Student: A tryptophan sits on a strand in the site we are studying, on a CYTH domain-containing protein from Bacteroidota. The target sequence is: MEVNDLKSYLKLEIIWRDEHMFELKVTASNKRFSGTTEVYDTSESLYNFAQKLIGFPKDDKQLMYELGKQNGYAFCSLKFYCIDGFGKIGVHIILEDNVNTEFRNEEKSKVKFEIIVEPAAIDNFQKNLLDLSNKQKGIALLYGNDNRLIN

The starting binder is a nanobody: AVQLQASGGGFVQPGGSLRLSCAASGFTNIIAIMGWFRQAPGKEREFVSAIFLDLSFTYYADSVKGRFTISRDNSKNTVYLQMNSLRAEDTATYYCAAALKFRGLGESNFDYWGQGTQVTVSS

Modelled complex:
Amino acid sequence: MEVNDLKSYLKLEIIWRDEHMFELKVTASNKRFSGTTEVYDTSESLYNFAQKLIGFPKDDKQLMYELGKQNGYAFCSLKFYCIDGFGKIGVHIILEDNVNTEFRNEEKSKVKFEIIVEPAAIDNFQKNLLDLSNKQKGIALLYGNDNRLIN
Amino acid sequence: AVQLQASGGGFVQPGGSLRLSCAASGFTNIIAIMGWFRQAPGKEREFVSAIFLDLSFTYYADSVKGRFTISRDNSKNTVYLQMNSLRAEDTATYYCAAALKFRGLGESNFDYWGQGTQVTVSS
Repeated sequence: MEVNDLKSYLKLEIIWRDEHMFELKVTASNKRFSGTTEVYDTSESLYNFAQKLIGFPKDDKQLMYELGKQNGYAFCSLKFYCIDGFGKIGVHIILEDNVNTEFRNEEKSKVKFEIIVEPAAIDNFQKNLLDLSNKQKGIALLYGNDNRLIN
Repeated sequence: AVQLQASGGGFVQPGGSLRLSCAASGFTNIIAIMGWFRQAPGKEREFVSAIFLDLSFTYYADSVKGRFTISRDNSKNTVYLQMNSLRAEDTATYYCAAALKFRGLGESNFDYWGQGTQVTVSS
């Protein structure tokens, strides 16, 4: 599935699996910066995350989903929160790719930014995440409209 | 560079036990999986056991399940292979290996290799 580069987005793709876990390729862009990393998760953990997104934001102020290890081989942090109380949802994204040549810290990459999404996009995303966790293959894609509230 | 130092090999009678150690040094924070392979004279190098360091999942070749246990020391980037109920067929050079990404247990998926330690099981 090709991504629309004219939009902000978050994409999770299962690129490998075994009997215990799968590898997720996580790609995100706010149209100004983009990043990619690969982390590992289990069907149970991904399913639980997808379940928490159903009807978000109902009672929860925020949701967090983190994989890998900060400053380890890779890291992915996704934090979902309601921005203005009327439907705009912020997704704060941190991706780290820390595999580097020894003594070459310059080869490490990190992105940290927000994308802004509508609740309807979250509803579609959580359905795709449920399917991903059940089938252990495929893609979940979350589009945003802008990287700022001001138009 | 990542360096892997294997130790703990030796001579043991059938039914005996040995514990292998593999210490990783260098830029070890990016290692995703560590494990063990072995090669007997005249045979292909074969997978023995591995541990995925992030989630602590363990993997074993069918021939060693129930007899060997892989474990790790979180503070030292050290992996251990406890080998119990050893048999003559376990005689081999045992190699420690590490990978920066984990996409299978074939030897071609492992990026770094130790020099090996000899295990000999004989009466």

How do they meet?

Tutor: Every structure and binding effect here is a computed estimate that awaits experimental confirmation. Numbering runs sequentially along each chain, without an antibody scheme.

In the binder's CDR3, F102 lies against that tryptophan, target W16, and against target M21 and Y40. Binder K101 and R103 form salt bridges with target E38 and E23, respectively. CDR2 covers target D18, H20 and M21 and reaches Y40 and Y73, while CDR1 meets the target loops bearing Y73 and V99.

Student: With that as our working design, is binding tighter, looser or the same with the mutation F52W?

Tutor: Much looser, by prediction. Binder F52 rests against target M21 and Y40, and with tryptophan there the model finds no reliable bound arrangement. The larger ring may not fit.

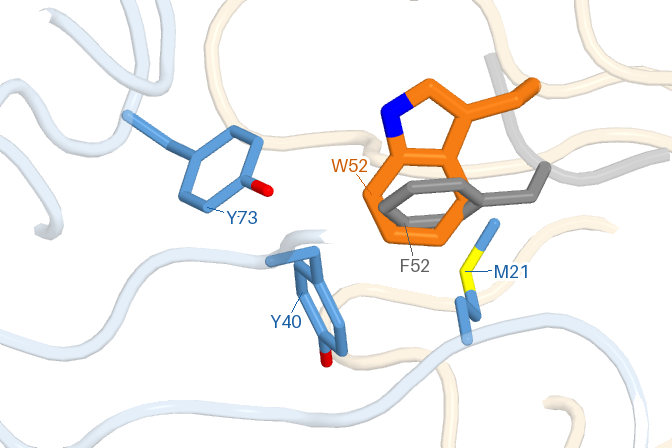
Binder F52W near target M21, Y40 and Y73, with the old side chain gray, the new one orange and target residues blue. Only one of the repeated predictions is pictured each time, with dashes for its possible hydrogen bonds; some don't hold up in repeat predictions, and the text doesn't count them.

Student: After N29D, I30Y, D54V and R103T, how well does it bind?

Tutor: Less well, the prediction says. Binder Y30 gains a hydrogen bond to target K108, but positions 29 and 54 lose theirs to target Y73. Binder T103 only grazes target W16, and the salt bridges to target E23 and E38 disappear. Those polar losses plausibly outweigh the gain.

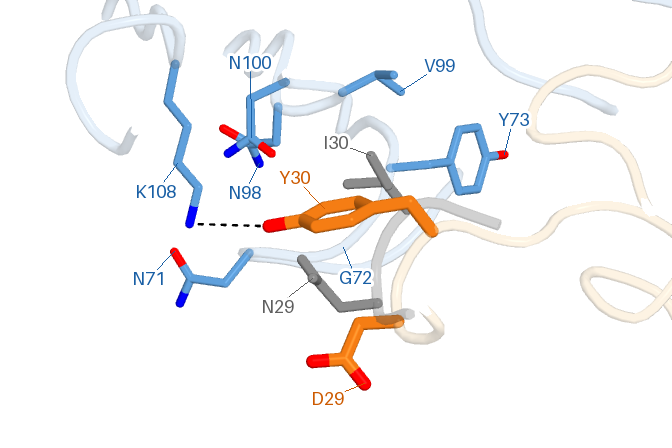
Binder I30Y and N29D near target G72, Y73, N98 and K108.

Student: How does a variant with F57T, T58N, F102Y and R103D compare with the working design?

Tutor: It is predicted to underperform badly, with no dependable placement. It removes the ring lying on target H20, M21 and T42, and puts a negative charge where arginine paired with target E23. Either could matter, but no mutation is isolated.

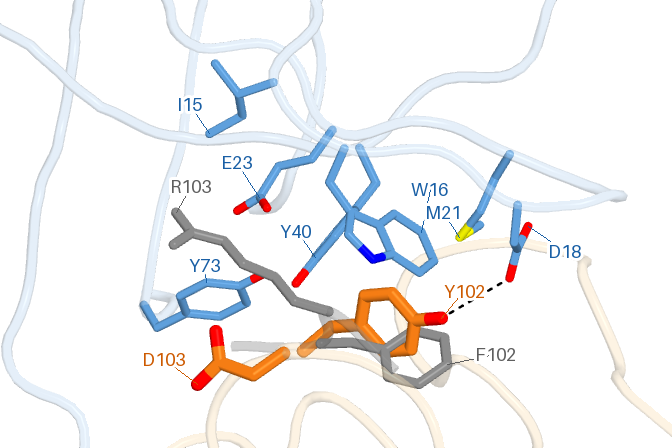
Binder F102Y and R103D near target W16, M21, E23 and Y40.

Student: Does F102P hurt or help?

Tutor: It hurts predicted binding greatly, leaving no convincing complex. Binder F102 contacts target W16, M21 and Y40, and its backbone hydrogen-bonds to that tyrosine. Proline lacks the aromatic surface and restricts the backbone, which probably undermines this fit.

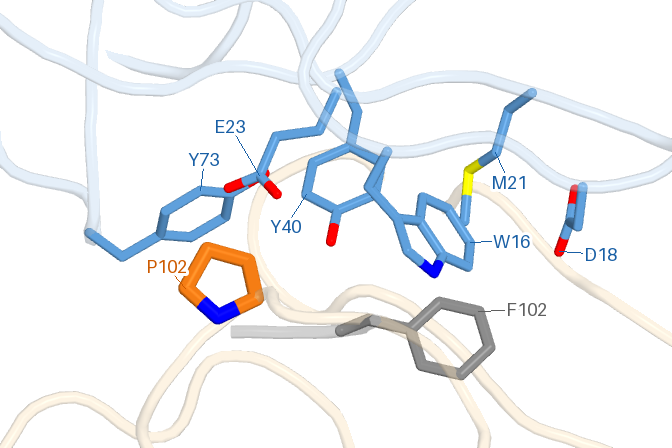
Binder F102P near target W16, M21 and Y40.

Student: Is Y59N enhancing, neutral or detrimental for affinity?

Tutor: Strongly detrimental, as computed. Binder Y59 lies against target D18 and H20 and hydrogen-bonds to the aspartate. The variant cannot be placed with confidence, perhaps because asparagine is too short to do both jobs.

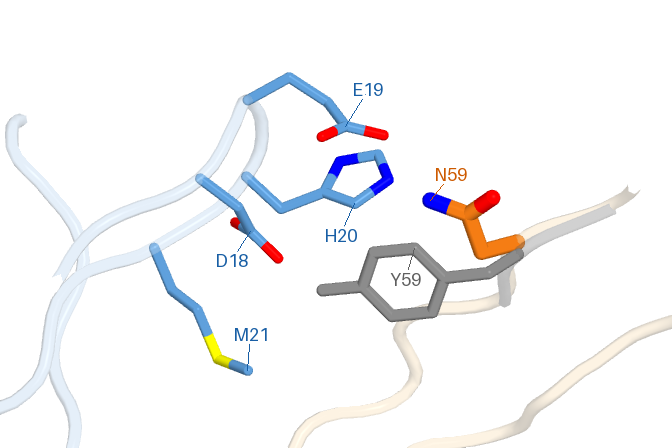
Binder Y59N, laid onto the earlier design's pose, near target D18, H20 and M21.

Student: What is the verdict on F52M, D54E, F57W and L100V?

Tutor: Looser predicted binding, with an uncertain arrangement. The CDR2 mutations alter side chains touching target H20, M21, Y40 and Y73, whereas binder L100 only brushes target V99. The contacts cannot tell us which is responsible.

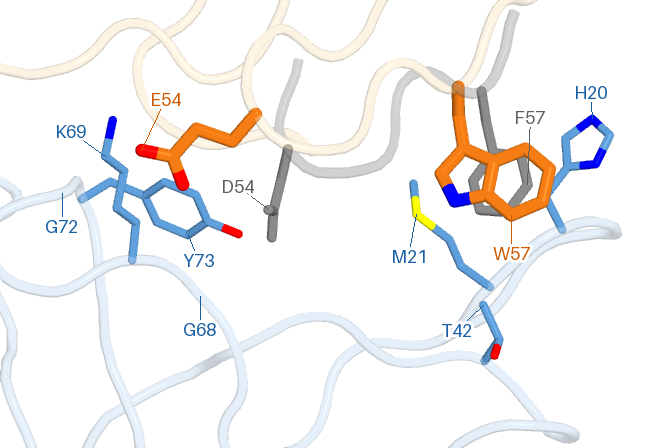
Binder F57W and D54E near target H20, M21, T42 and Y73.

Student: How well does it bind after A32V, I33L, F52Y and L53A?

Tutor: It is expected to bind less well. Binder Y52 still touches target M21 and Y40 and adds a hydrogen bond to target Y73, which binder V32 also reaches. Positions 33 and 53 make no lasting contact either way. Binder F27 loses target E102, but the contacts do not clearly explain the decline.

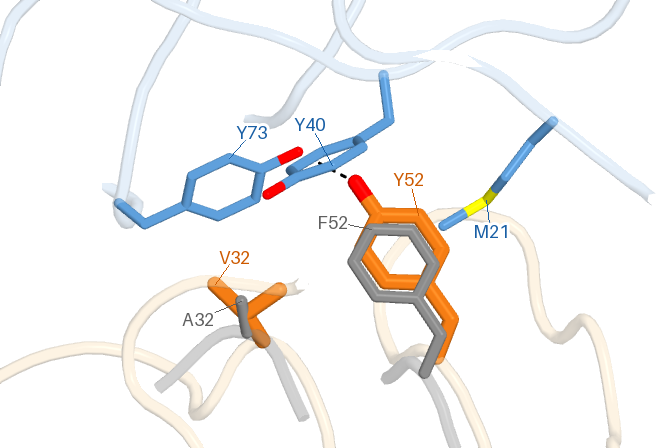
Binder F52Y and A32V near target M21, Y40 and Y73.

Student: How does F57I measure up against the working design?

Tutor: It is predicted to outperform it, and becomes the working design. Isoleucine keeps the contacts with target H20 and M21 and gives up T42. A compact, branched hydrophobic group may sit more comfortably there than a ring, even though it touches less.

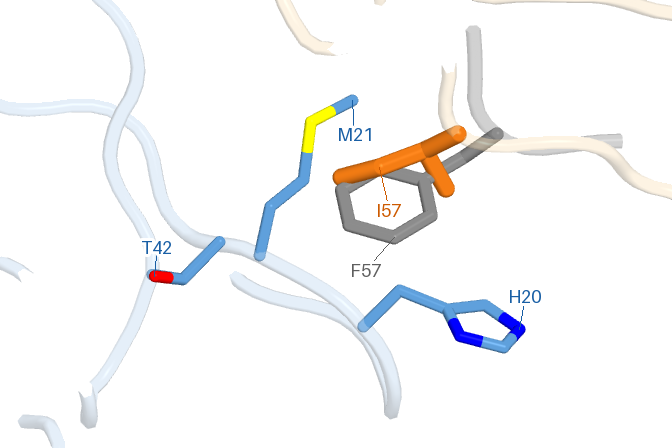
Binder F57I near target H20, M21 and T42.

Student: Do F52V, L55V, I57Y and F102I help or hurt?

Tutor: They hurt severely in the prediction, and no trustworthy complex emerges. Binder positions 52, 57 and 102 all touch target M21, while L55 lies on target Y40 and D41. Reshaping them together probably spoils the hydrophobic packing.

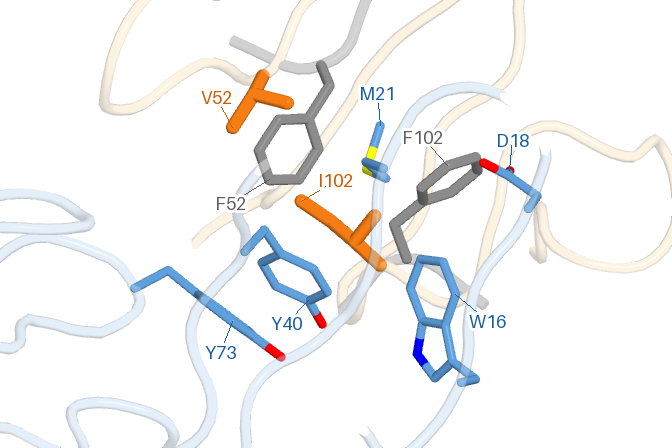
Binder F102I and F52V near target W16, M21 and Y40.

Student: How would you classify I30L, K101R, F102Y and L105N?

Tutor: Enhancing for predicted affinity, so all four enter the working design. Binder position 30 shifts from target E102 to G72 and N98. Where lysine bridged target E23 and E38, binder R101 concentrates on E38, adding packing and a hydrogen bond to its backbone. Binder Y102 retains target W16, M21 and the backbone hydrogen bond to Y40, while position 105 stays out of steady contact.

No mutation earns the credit alone. F102Y also appears in an earlier, much poorer variant, so a group's result need not apply to each member.

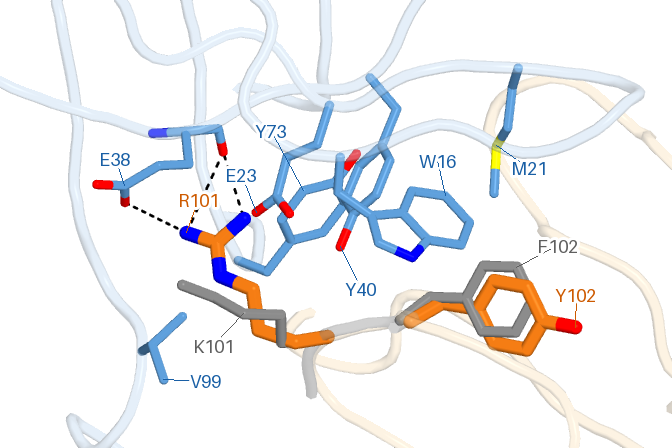
Binder K101R and F102Y near target W16, M21, E23, E38 and Y40.

Student: Tighter, looser or the same with N29T?

Tutor: Looser, as modelled. In the working design, binder N29 hydrogen-bonds to the backbone of target N71. Threonine makes no stable contact, and binder D54 also loses its hydrogen bond to target Y73. Asparagine's amide may help position the binder along this loop.

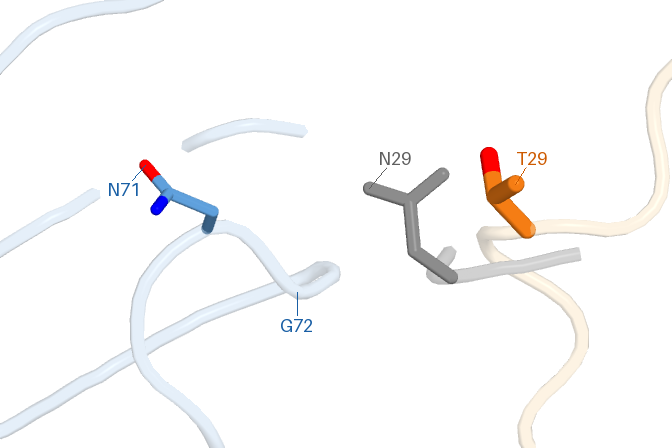
Binder N29T near target N71 and G72.

Student: After L30Y, F52Y, Y59V and R101M, how well does it bind?

Tutor: Far less well, by prediction, with no credible docking. Valine cannot reproduce binder Y59's hydrogen bond to target D18, and methionine cannot form R101's salt bridge to target E38. The two new tyrosines might also contribute.

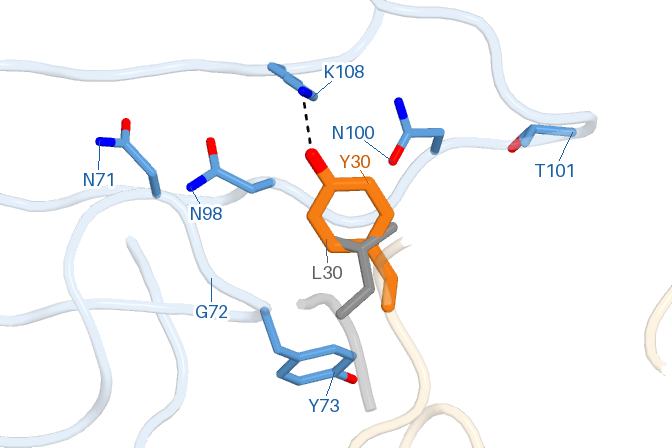
Binder L30Y near target G72, Y73 and N98.

Student: How does I31L compare with the working design?

Tutor: It is predicted to roughly match it, and I31 stays. Both side chains merely skim target Y73, so exchanging these similar hydrophobic groups probably changes little.

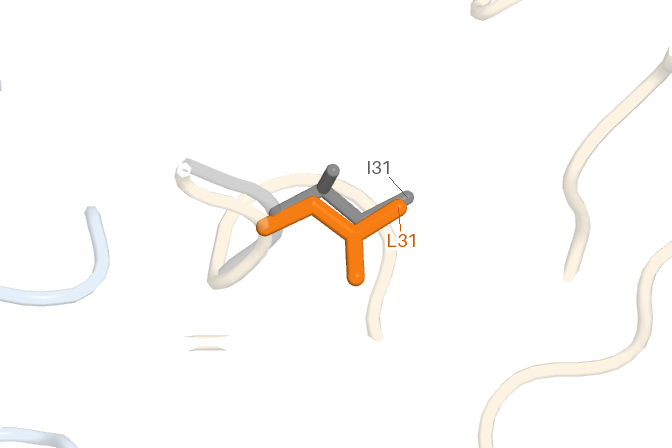
Binder I31L, with no target residue close enough to be drawn.

Student: Do A32T, F52L, G106A and F110Y hurt or help?

Tutor: They help predicted binding, and this variant becomes the working design. Binder T32 touches target Y40 as well as Y73, while the smaller L52 keeps target M21 and releases Y40. Binder Y102 now lies against target Y40 and hydrogen-bonds to D18, and binder N29 gains a backbone hydrogen bond with target Y73, although R101 loses contacts with target E38.

Repacking around target Y40 may explain the gain. Binder positions 106 and 110 have no persistent contact, but indirect effects remain possible.

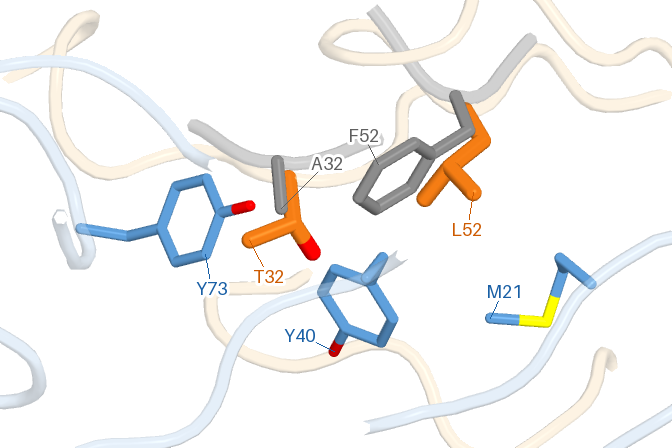
Binder F52L and A32T near target M21, Y40 and Y73.

Student: Is Y59L enhancing, neutral or detrimental?

Tutor: Highly detrimental to computed affinity. Leucine still touches target H20 but loses both the packing and the hydrogen bond with D18, and binder I57 slips off target H20. Together with Y59N, this suggests that tyrosine's combination of reach, ring and hydroxyl matters.

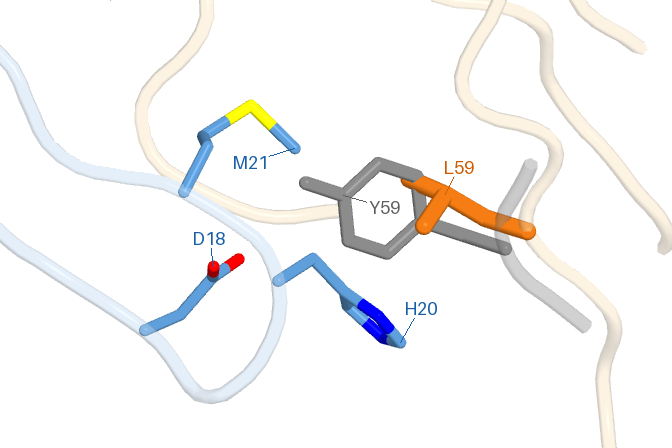
Binder Y59L near target D18, H20 and M21.

Student: What is your verdict on R103G?

Tutor: Looser binding is predicted. Binder R103 lies along target W16 and pairs with E23, whereas glycine hardly reaches the tryptophan and has no charge. Binder R101 gains contacts with target E38 and Y40, apparently without making up the loss.

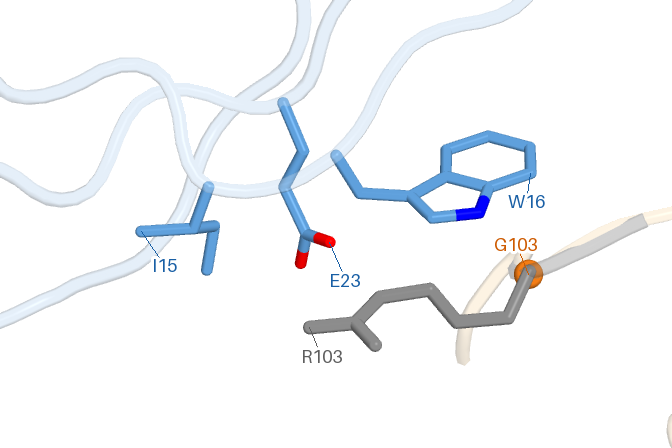
Binder R103G near target I15, W16 and E23.

Student: How well does it bind after L52F, D54T, R101K and Y102P?

Tutor: Less well than before, according to the model. Binder F52 regains target Y40, and K101 bridges target E23 and E38. However, binder T54 loses target Y73, and P102 keeps only the backbone hydrogen bond to target Y40. Losing the aromatic ring is a plausible cause, consistent with F102P alone.

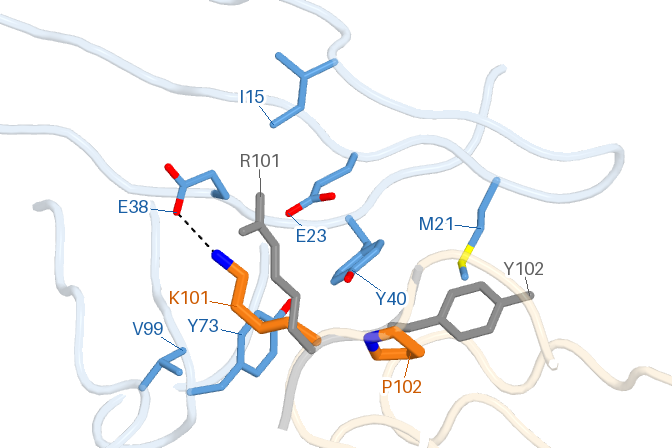
Binder R101K and Y102P near target M21, E23, E38 and Y40.

Student: Which design comes out best overall?

Tutor: The working design carrying I30L, A32T, F52L, F57I, K101R, F102Y, L105N, G106A and F110Y. It is predicted to bind far better than the start, with a confidently modelled interface. Its sequence is: AVQLQASGGGFVQPGGSLRLSCAASGFTNLITIMGWFRQAPGKEREFVSAILLDLSITYYADSVKGRFTISRDNSKNTVYLQMNSLRAEDTATYYCAAALRYRGNAESNYDYWGQGTQVTVSS

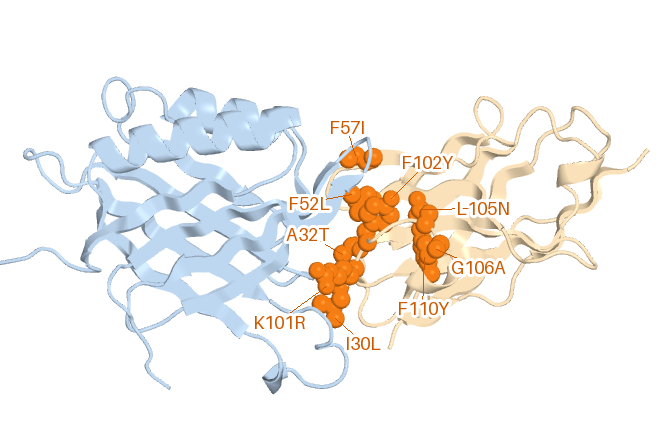
The whole final complex, with the target pale blue, the binder pale orange and side chains that differ from the start as orange spheres.

Student: What does this target want from a binder?

Tutor: The predictions favor tyrosine at binder position 59 against target D18 and H20, and an aromatic ring at 102 among target W16, M21 and Y40. They favor arginine at 103, which can both cover target W16 and pair with E23. The better designs also keep a positive charge at 101, near target E23 and E38.

Around target M21, they favor moderately sized hydrophobic groups, with isoleucine at binder position 57 and leucine at 52, though only the isoleucine is tested alone. Along target N71 and Y73, they favor binder N29 and, on evidence from combined mutations only, D54 and T32.

They argue against tryptophan at binder position 52, proline at 102, threonine at 29, shortening Y59 or stripping away the R103 side chain.